Target, a peptidase A4 family protein from an unclassified Pseudonocardia (possibly a single domain of it): MVLAVVAVVFTPVPAHAEGARQDGPAGPPFSVDGGNWSGYVVTGSGFRSVSARWTVPDVACTAGATPFAPWVGIDGYGSSTVQQTGVATTCVGGEPVHRAWFEIAPAPAVYHSMTVRTGDEIAAEVVRSGDAYTMTIRNLTRGDSRSVVRTHAGANVSAEVVLEAQQGAFPRFGSVRFTGATVDGESMGARSATAIDATDGKGFMTATGRMSGDAFTIRQLRG

Starting binder, an 89-residue minibinder: MADDAPLVMTKEQLDAILEQAGLKDKPNVAKRLTLRNPETGRTFDAAVETEEVDGKVEPAFMSFDAAPPDVNGAPLEVVAEEDAPLEFR

The site lies mostly on the target's β-strands. At the start, binder Leu7 rests against target Thr134 and Ser147, while binder Val8, Met9 and Lys11 meet target Val127, Val149 and Thr151, respectively. Binder Glu51 forms a salt bridge with target Arg150, and binder Phe88 lies against Val110 in a target loop.

Every structure and binding effect described here is computed, not measured. All changes are to the binder, each variant being made from the best design so far.

## Variant 1

I'm tempted to skip tyrosine in place of Leu7 with alanine in place of Glu87. Both sit in loops, Leu7 against target Thr134 and Ser147, Glu87 without a steady contact. Would I miss a better binder?

Prediction: No, binding is expected to decline. The variant cannot be placed reliably on the target. Tyrosine may be too bulky for leucine's spot, though either change could be responsible.

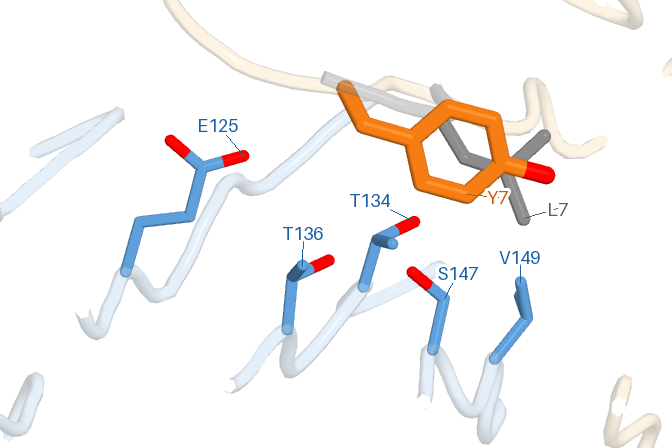
Tyrosine (orange) in place of binder Leu7 (gray), with target residues in blue, including Thr134 and Ser147. Throughout, dashed lines are the polar contacts of just the one model drawn; the description keeps to bonds found in a majority of the models.

## Variant 2

Imagine proline in place of Leu7 and glutamate in place of Asp65. Leu7 contacts target Thr134 and Ser147, and loop residue Asp65 grazes target Ser145. How would affinity compare?

Prediction: Computed affinity is far lower, and no dependable binding arrangement emerges. Proline restricts the backbone and lacks an amide hydrogen, which may suit this loop poorly.

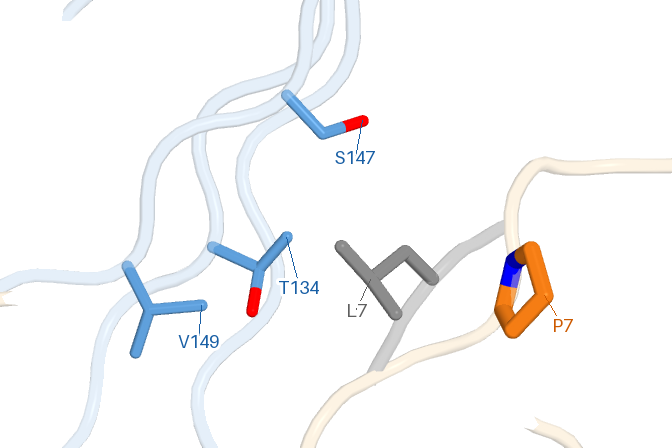
Proline in place of binder Leu7, with target Thr134, Ser147 and Val149.

## Variant 3

Consider glycine in place of Glu51 and glutamate in place of Met62. Glu51, on strand 2, pairs with target Arg150; Met62, on strand 3, brushes target Ser147 and Val148. Does this raise, lower or preserve binding?

Prediction: It lowers predicted binding greatly, leaving the binder's position uncertain. Glycine cannot form the salt bridge, and a charge near the nonpolar Val148 may add to the cost.

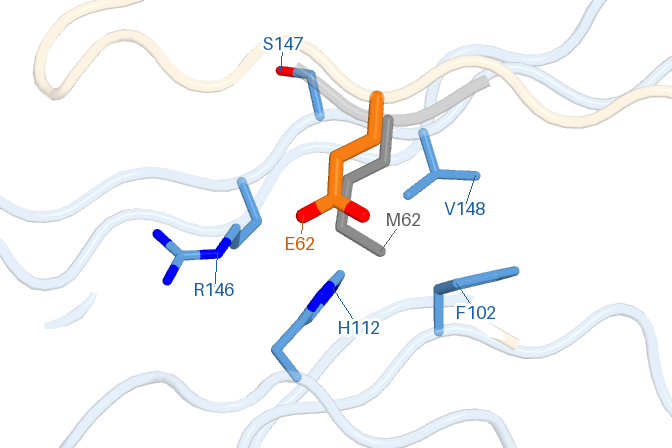
Glutamate in place of binder Met62, with target Phe102, His112, Ser147 and Val148.

## Variant 4

On binder strand 3, Phe61 lightly contacts target Val148 and Val149, and Phe64 skims target Ser145 and Arg146. Does lysine in place of Phe61, with tryptophan in place of Phe64, leave binding unchanged?

Prediction: No, modelled binding drops sharply. There is no trustworthy complex to inspect, but charged lysine is plausibly a poor neighbor for two valines, and tryptophan may need more room.

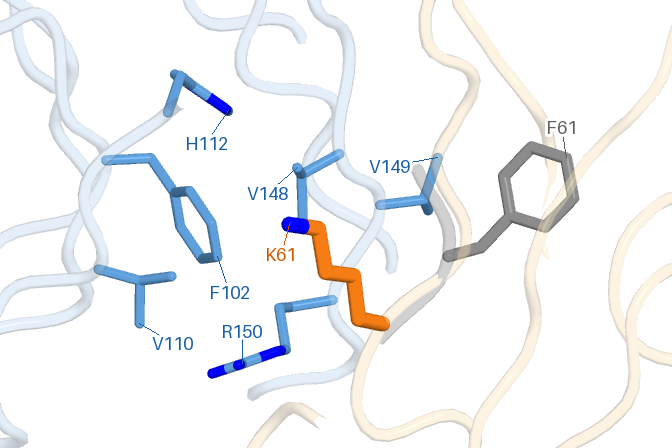
Lysine in place of binder Phe61, with target Val148, Val149 and Arg150.

## Variant 5

Does glutamine in place of Glu51, with asparagine in place of Phe64, strengthen binding? Glu51 bridges to target Arg150, and Phe64 just reaches target Ser145 and Arg146.

Prediction: No, binding is predicted to be much weaker, with no clear docking position. Glutamine keeps glutamate's shape without its charge, and asparagine gives up an aromatic ring. Either loss could matter.

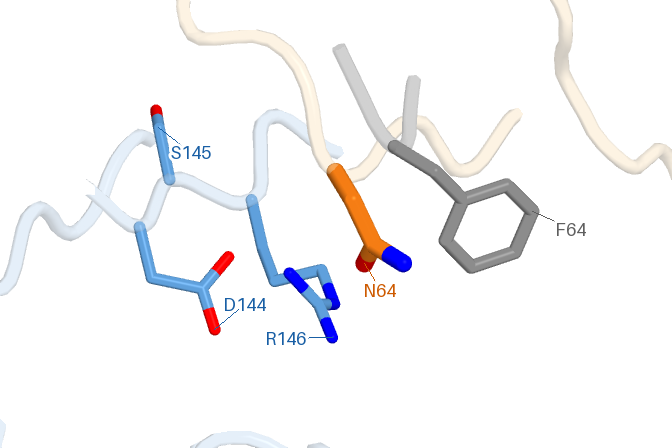
Asparagine in place of binder Phe64, overlaid on the earlier design's pose, with target Asp144, Ser145 and Arg146.

## Variant 6

Suppose I leave out the variant with tryptophan in place of Glu51, the partner of target Arg150, and phenylalanine in place of Glu87, which has no lasting contact. Would I overlook a better binder?

Prediction: No, expected binding falls steeply, and the new contacts cannot be established. Two acidic groups are gone, and the one that pairs with Arg150 seems the likelier loss to matter.

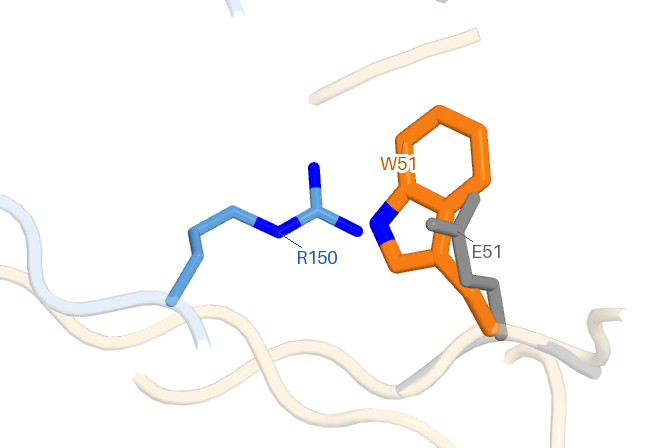
Tryptophan in place of binder Glu51, overlaid on the earlier design's pose, with target Arg150.

## Variant 7

Picture lysine in place of Pro6 and alanine in place of Pro69, both in loops. Pro6 grazes target Glu125 and Val127, while Pro69 makes no steady contact. How would affinity compare?

Prediction: Predicted affinity is much higher, and both changes carry forward in the best design so far. Lys6 settles against Glu125 and Val127, while Ala69 still has no regular partner. Binder Asp65 gains a hydrogen bond to target Ser145, and binder Leu7 leaves target Thr134. Lysine's long carbon chain and positive tip plausibly suit a valine beside an acid, although no salt bridge appears. Removing either proline may also let the backbone adjust, so neither change earns sole credit.

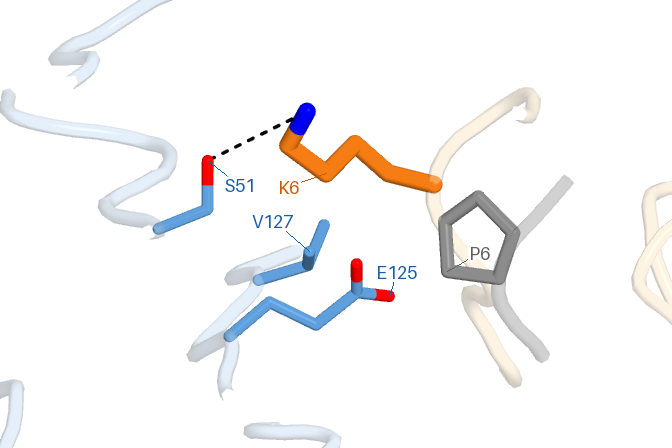
Lysine in place of binder Pro6, with target Ser51, Glu125 and Val127.

## Variant 8

Take glutamine in place of Met1 and tryptophan in place of Phe64. Met1 has no steady contact; Phe64 now lies against target Ser147, their backbones hydrogen bonded. Does binding rise, fall or hold?

Prediction: Computed binding falls a long way. Gln1 stays unengaged. Trp64 keeps the backbone bond, adds another hydrogen bond to Ser147 and reaches target Thr134 and Val149. Binder Ser63 meets target Val148, and binder Asp65 forms a salt bridge with target Arg146. However, binder Lys6 loses target Val127, and binder Leu7 loses target Ser147 and its backbone bond to target Glu125. The larger ring may gain its contacts at that loop's expense.

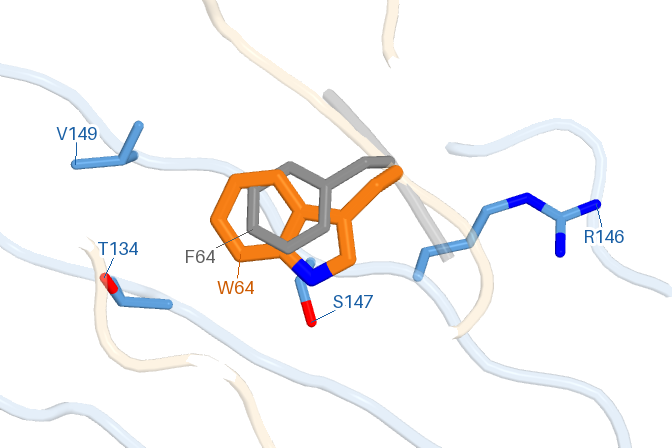
Tryptophan in place of binder Phe64, with target Thr134, Arg146, Ser147 and Val149.

## Variant 9

Is binding unchanged with valine in place of Leu7 and asparagine in place of Met9? Leu7 touches target Ser147 and Met9 target Val149, and their backbones hydrogen bond to target Glu125 and Thr134, respectively.

Prediction: No, predicted binding goes far down, and the binder finds no convincing position. Shorter side chains, one of them polar, may leave this loop too little nonpolar surface to anchor it.

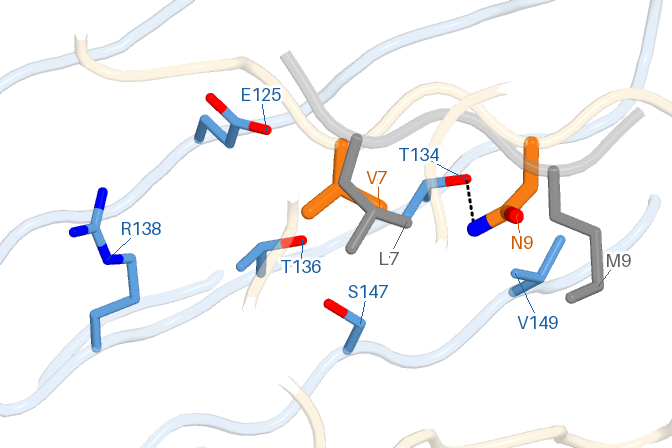
Valine and asparagine in place of binder Leu7 and Met9, with target Glu125, Thr134, Ser147 and Val149.

## Variant 10

Binder Met9 bonds to target Thr134 and touches Val149; binder Ala60, on strand 3, bonds through its backbone to target Arg150. Does leucine in place of Met9, with glutamate in place of Ala60, strengthen binding?

Prediction: No, modelled binding is much weaker. The binder shifts, and neither new residue holds a contact. Binder Lys11 and Phe61 lose target Thr151 and Val148, and binder Met62 loses its backbone bond to target Val149. Branching at 9, or bulk and charge at 60, may upset the strand pairing.

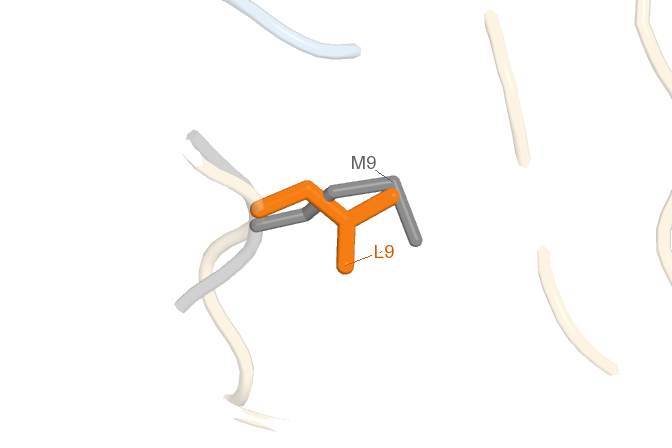
Leucine in place of binder Met9, with the earlier binder overlaid on the variant's pose and no target residues drawn.

## Variant 11

I could pass over isoleucine in place of Phe64 with glutamate in place of Asp65. The existing residues touch and hydrogen bond to target Ser147 and Ser145, respectively. Would that cost me a better binder?

Prediction: No, computed binding declines. Ile64 keeps only the backbone bond, and Glu65 loses Ser145. Binder Leu7 trades target Ser147 for Thr134, and binder Leu14 leaves target Val149. A flat ring and a shorter acid may fit these small serines better.

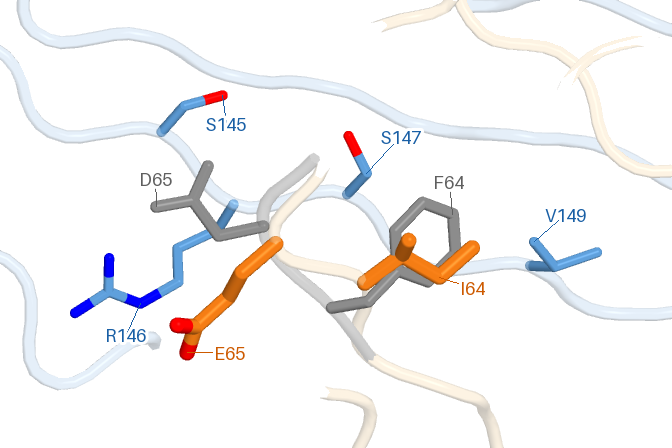
Isoleucine and glutamate in place of binder Phe64 and Asp65, with target Ser145, Arg146, Ser147 and Val149.

## Variant 12

Imagine glutamine in place of Glu51, which pairs with target Arg150, and tryptophan in place of Ser63, which skims target Arg146, Ser147 and Val148 from strand 3. How would affinity compare?

Prediction: Expected affinity is lower. Trp63 spreads over target Phe102, Val110, His112 and Val148, and binder Phe64 gains target Val149. Yet the salt bridge disappears, binder Leu7 leaves target Ser147, and binder Asp65 loses its hydrogen bond to target Ser145. The added packing apparently fails to repay these losses.

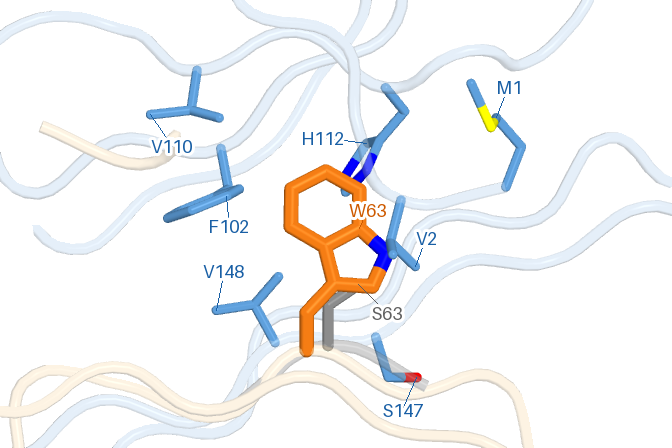
Tryptophan in place of binder Ser63, with target Phe102, Val110, His112 and Val148.

## Variant 13

Consider alanine in place of Leu14, which meets target Val149 from helix 1, and arginine in place of Phe88, which meets target Val110 from a loop. Is binding raised, lowered or preserved?

Prediction: Modelled binding is lowered. Ala14 no longer holds Val149, and Arg88 sits near the like charge of target Arg150. Lost hydrophobic contact and repulsion could both contribute.

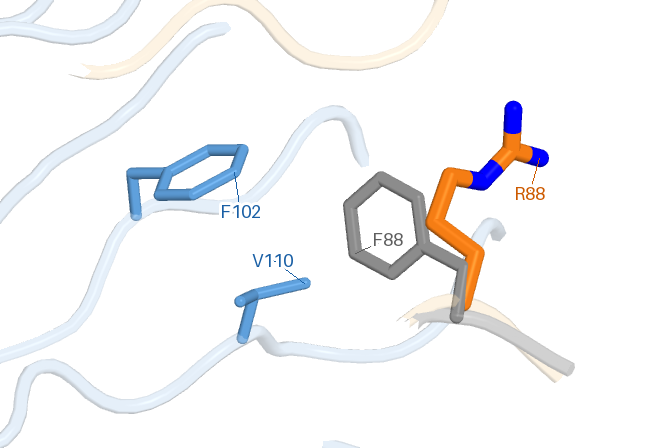
Arginine in place of binder Phe88, with target Phe102 and Val110.

## Variant 14

Does glutamine in place of Leu14, with tyrosine in place of Phe64, leave binding as it is? Leu14 leans on target Val149, and Phe64 touches and pairs backbones with target Ser147.

Prediction: No, predicted binding drops greatly, and the bound arrangement is unresolved. Both changes add polar groups to nonpolar positions, where burying them without partners may be costly.

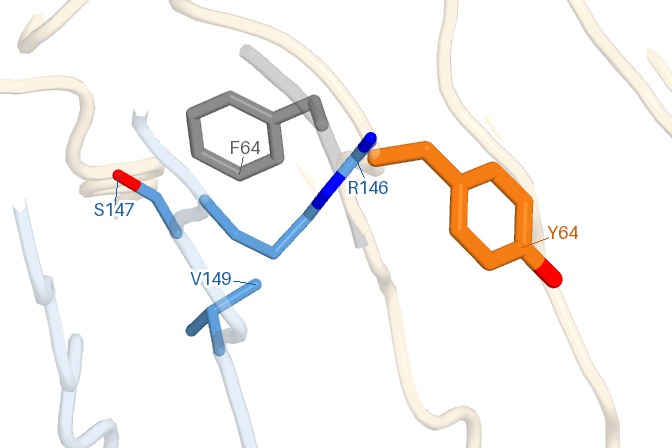
Tyrosine in place of binder Phe64, overlaid on the earlier design's pose, with target Arg146, Ser147 and Val149.

## Variant 15

Is binding strengthened by aspartate in place of Glu51, the partner of target Arg150, and valine in place of Phe64, the partner of target Ser147?

Prediction: No, computed binding is far weaker. Asp51 keeps the charge but loses the salt bridge, suggesting that reach matters too. Val64 retains the backbone bond without the packing. Binder Lys11 also leaves target Thr151, and binder Asp65 loses its hydrogen bond to target Ser145.

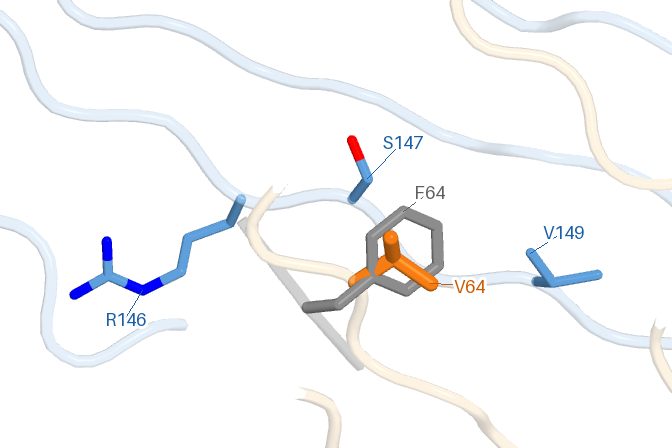
Valine in place of binder Phe64, with target Arg146, Ser147 and Val149.

## Variant 16

I'm tempted to skip tryptophan in place of Phe61 with leucine in place of Met62. Phe61 rests on target Val148, and Met62 pairs backbones with target Val149. Would I miss a better binder?

Prediction: Yes, it is predicted to bind better, and both changes join the best design so far. Trp61 stays on Val148, while Leu62 keeps the backbone bond and also presses against Val149. Binder Leu7 loses target Ser147. The pair may cover the two valines more fully without disturbing the strand, though their separate shares are unknown.

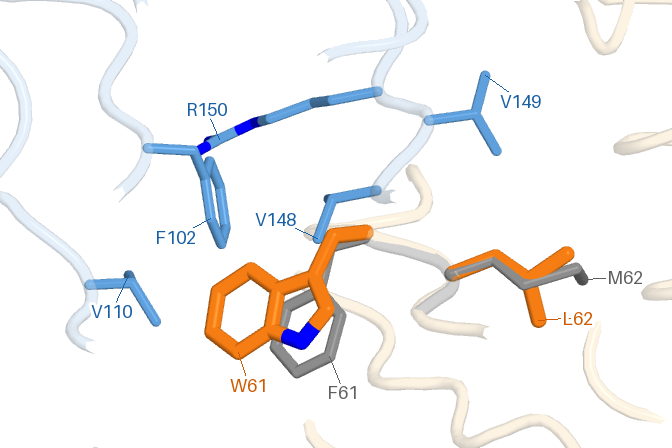
Tryptophan and leucine in place of binder Phe61 and Met62, with target Phe102, Val110, Val148 and Val149.

## Variant 17

Picture glutamine in place of Pro59 and histidine in place of Phe64. On strand 3, Pro59 brushes target Arg150 and Thr151, and Phe64 touches and bonds to target Ser147. How would affinity compare?

Prediction: Modelled affinity is far lower, and no reliable complex is available to explain it. Histidine's smaller, polar ring may substitute poorly, or proline's rigidity may be missed.

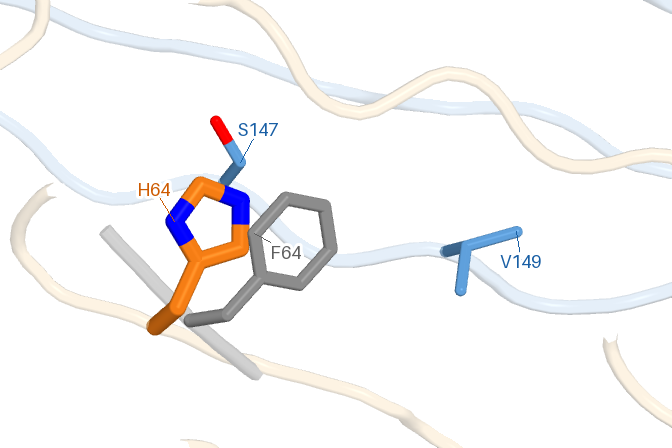
Histidine in place of binder Phe64, overlaid on the earlier design's pose, with target Ser147 and Val149.

## Variant 18

Consider arginine in place of Lys11, which meets target Thr151 from helix 1, and alanine in place of Leu62, which touches and bonds to target Val149. Does this raise, lower or preserve binding?

Prediction: It roughly preserves predicted binding, and neither change is kept. Arg11 stays on Thr151 and adds a salt bridge to target Asp131, while Ala62 keeps only the backbone bond. A gain may offset a loss, or both may matter little.

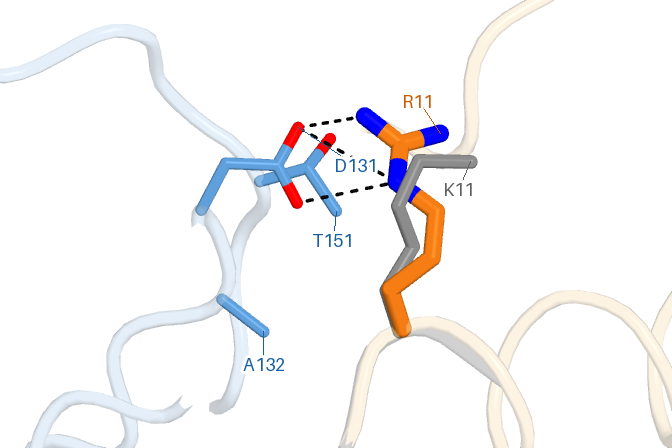
Arginine in place of binder Lys11, with target Asp131, Ala132 and Thr151.

## What this target wants

The best design overall: MADDAKLVMTKEQLDAILEQAGLKDKPNVAKRLTLRNPETGRTFDAAVETEEVDGKVEPAWLSFDAAPADVNGAPLEVVAEEDAPLEFR

It has lysine in place of Pro6, tryptophan in place of Phe61, leucine in place of Met62 and alanine in place of Pro69, and is predicted to bind far better than the start, with a confidently modelled interface.

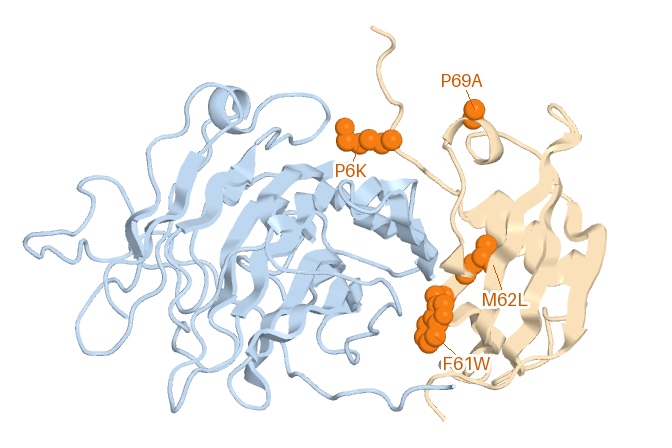
The whole final complex, with the target pale blue, the binder pale orange and side chains that differ from the start as orange spheres.

The predictions favor a binder strand paired with the target's, with backbone hydrogen bonds from binder positions 60, 62 and 64 to target Arg150, Val149 and Ser147. Along it they favor a small residue at 60, an aromatic at 61, a nonpolar residue at 62 and phenylalanine at 64, followed by aspartate at 65. Every replacement tried at 64 fares worse, though always alongside another change.

They also favor lysine at binder position 6, against target Ser49, Glu125 and Val127, and hydrophobic side chains at binder positions 7, 8, 9, 14 and 88. Either lysine or arginine appears acceptable at 11. At 51, only glutamate, among the residues tried, is modelled as bridging to target Arg150.

The predictions argue against losing that salt bridge, placing polar or charged groups against the target's valines, and adding bulk that gains contacts by displacing existing ones. Because the changes come in pairs, each preference at a single position remains an inference.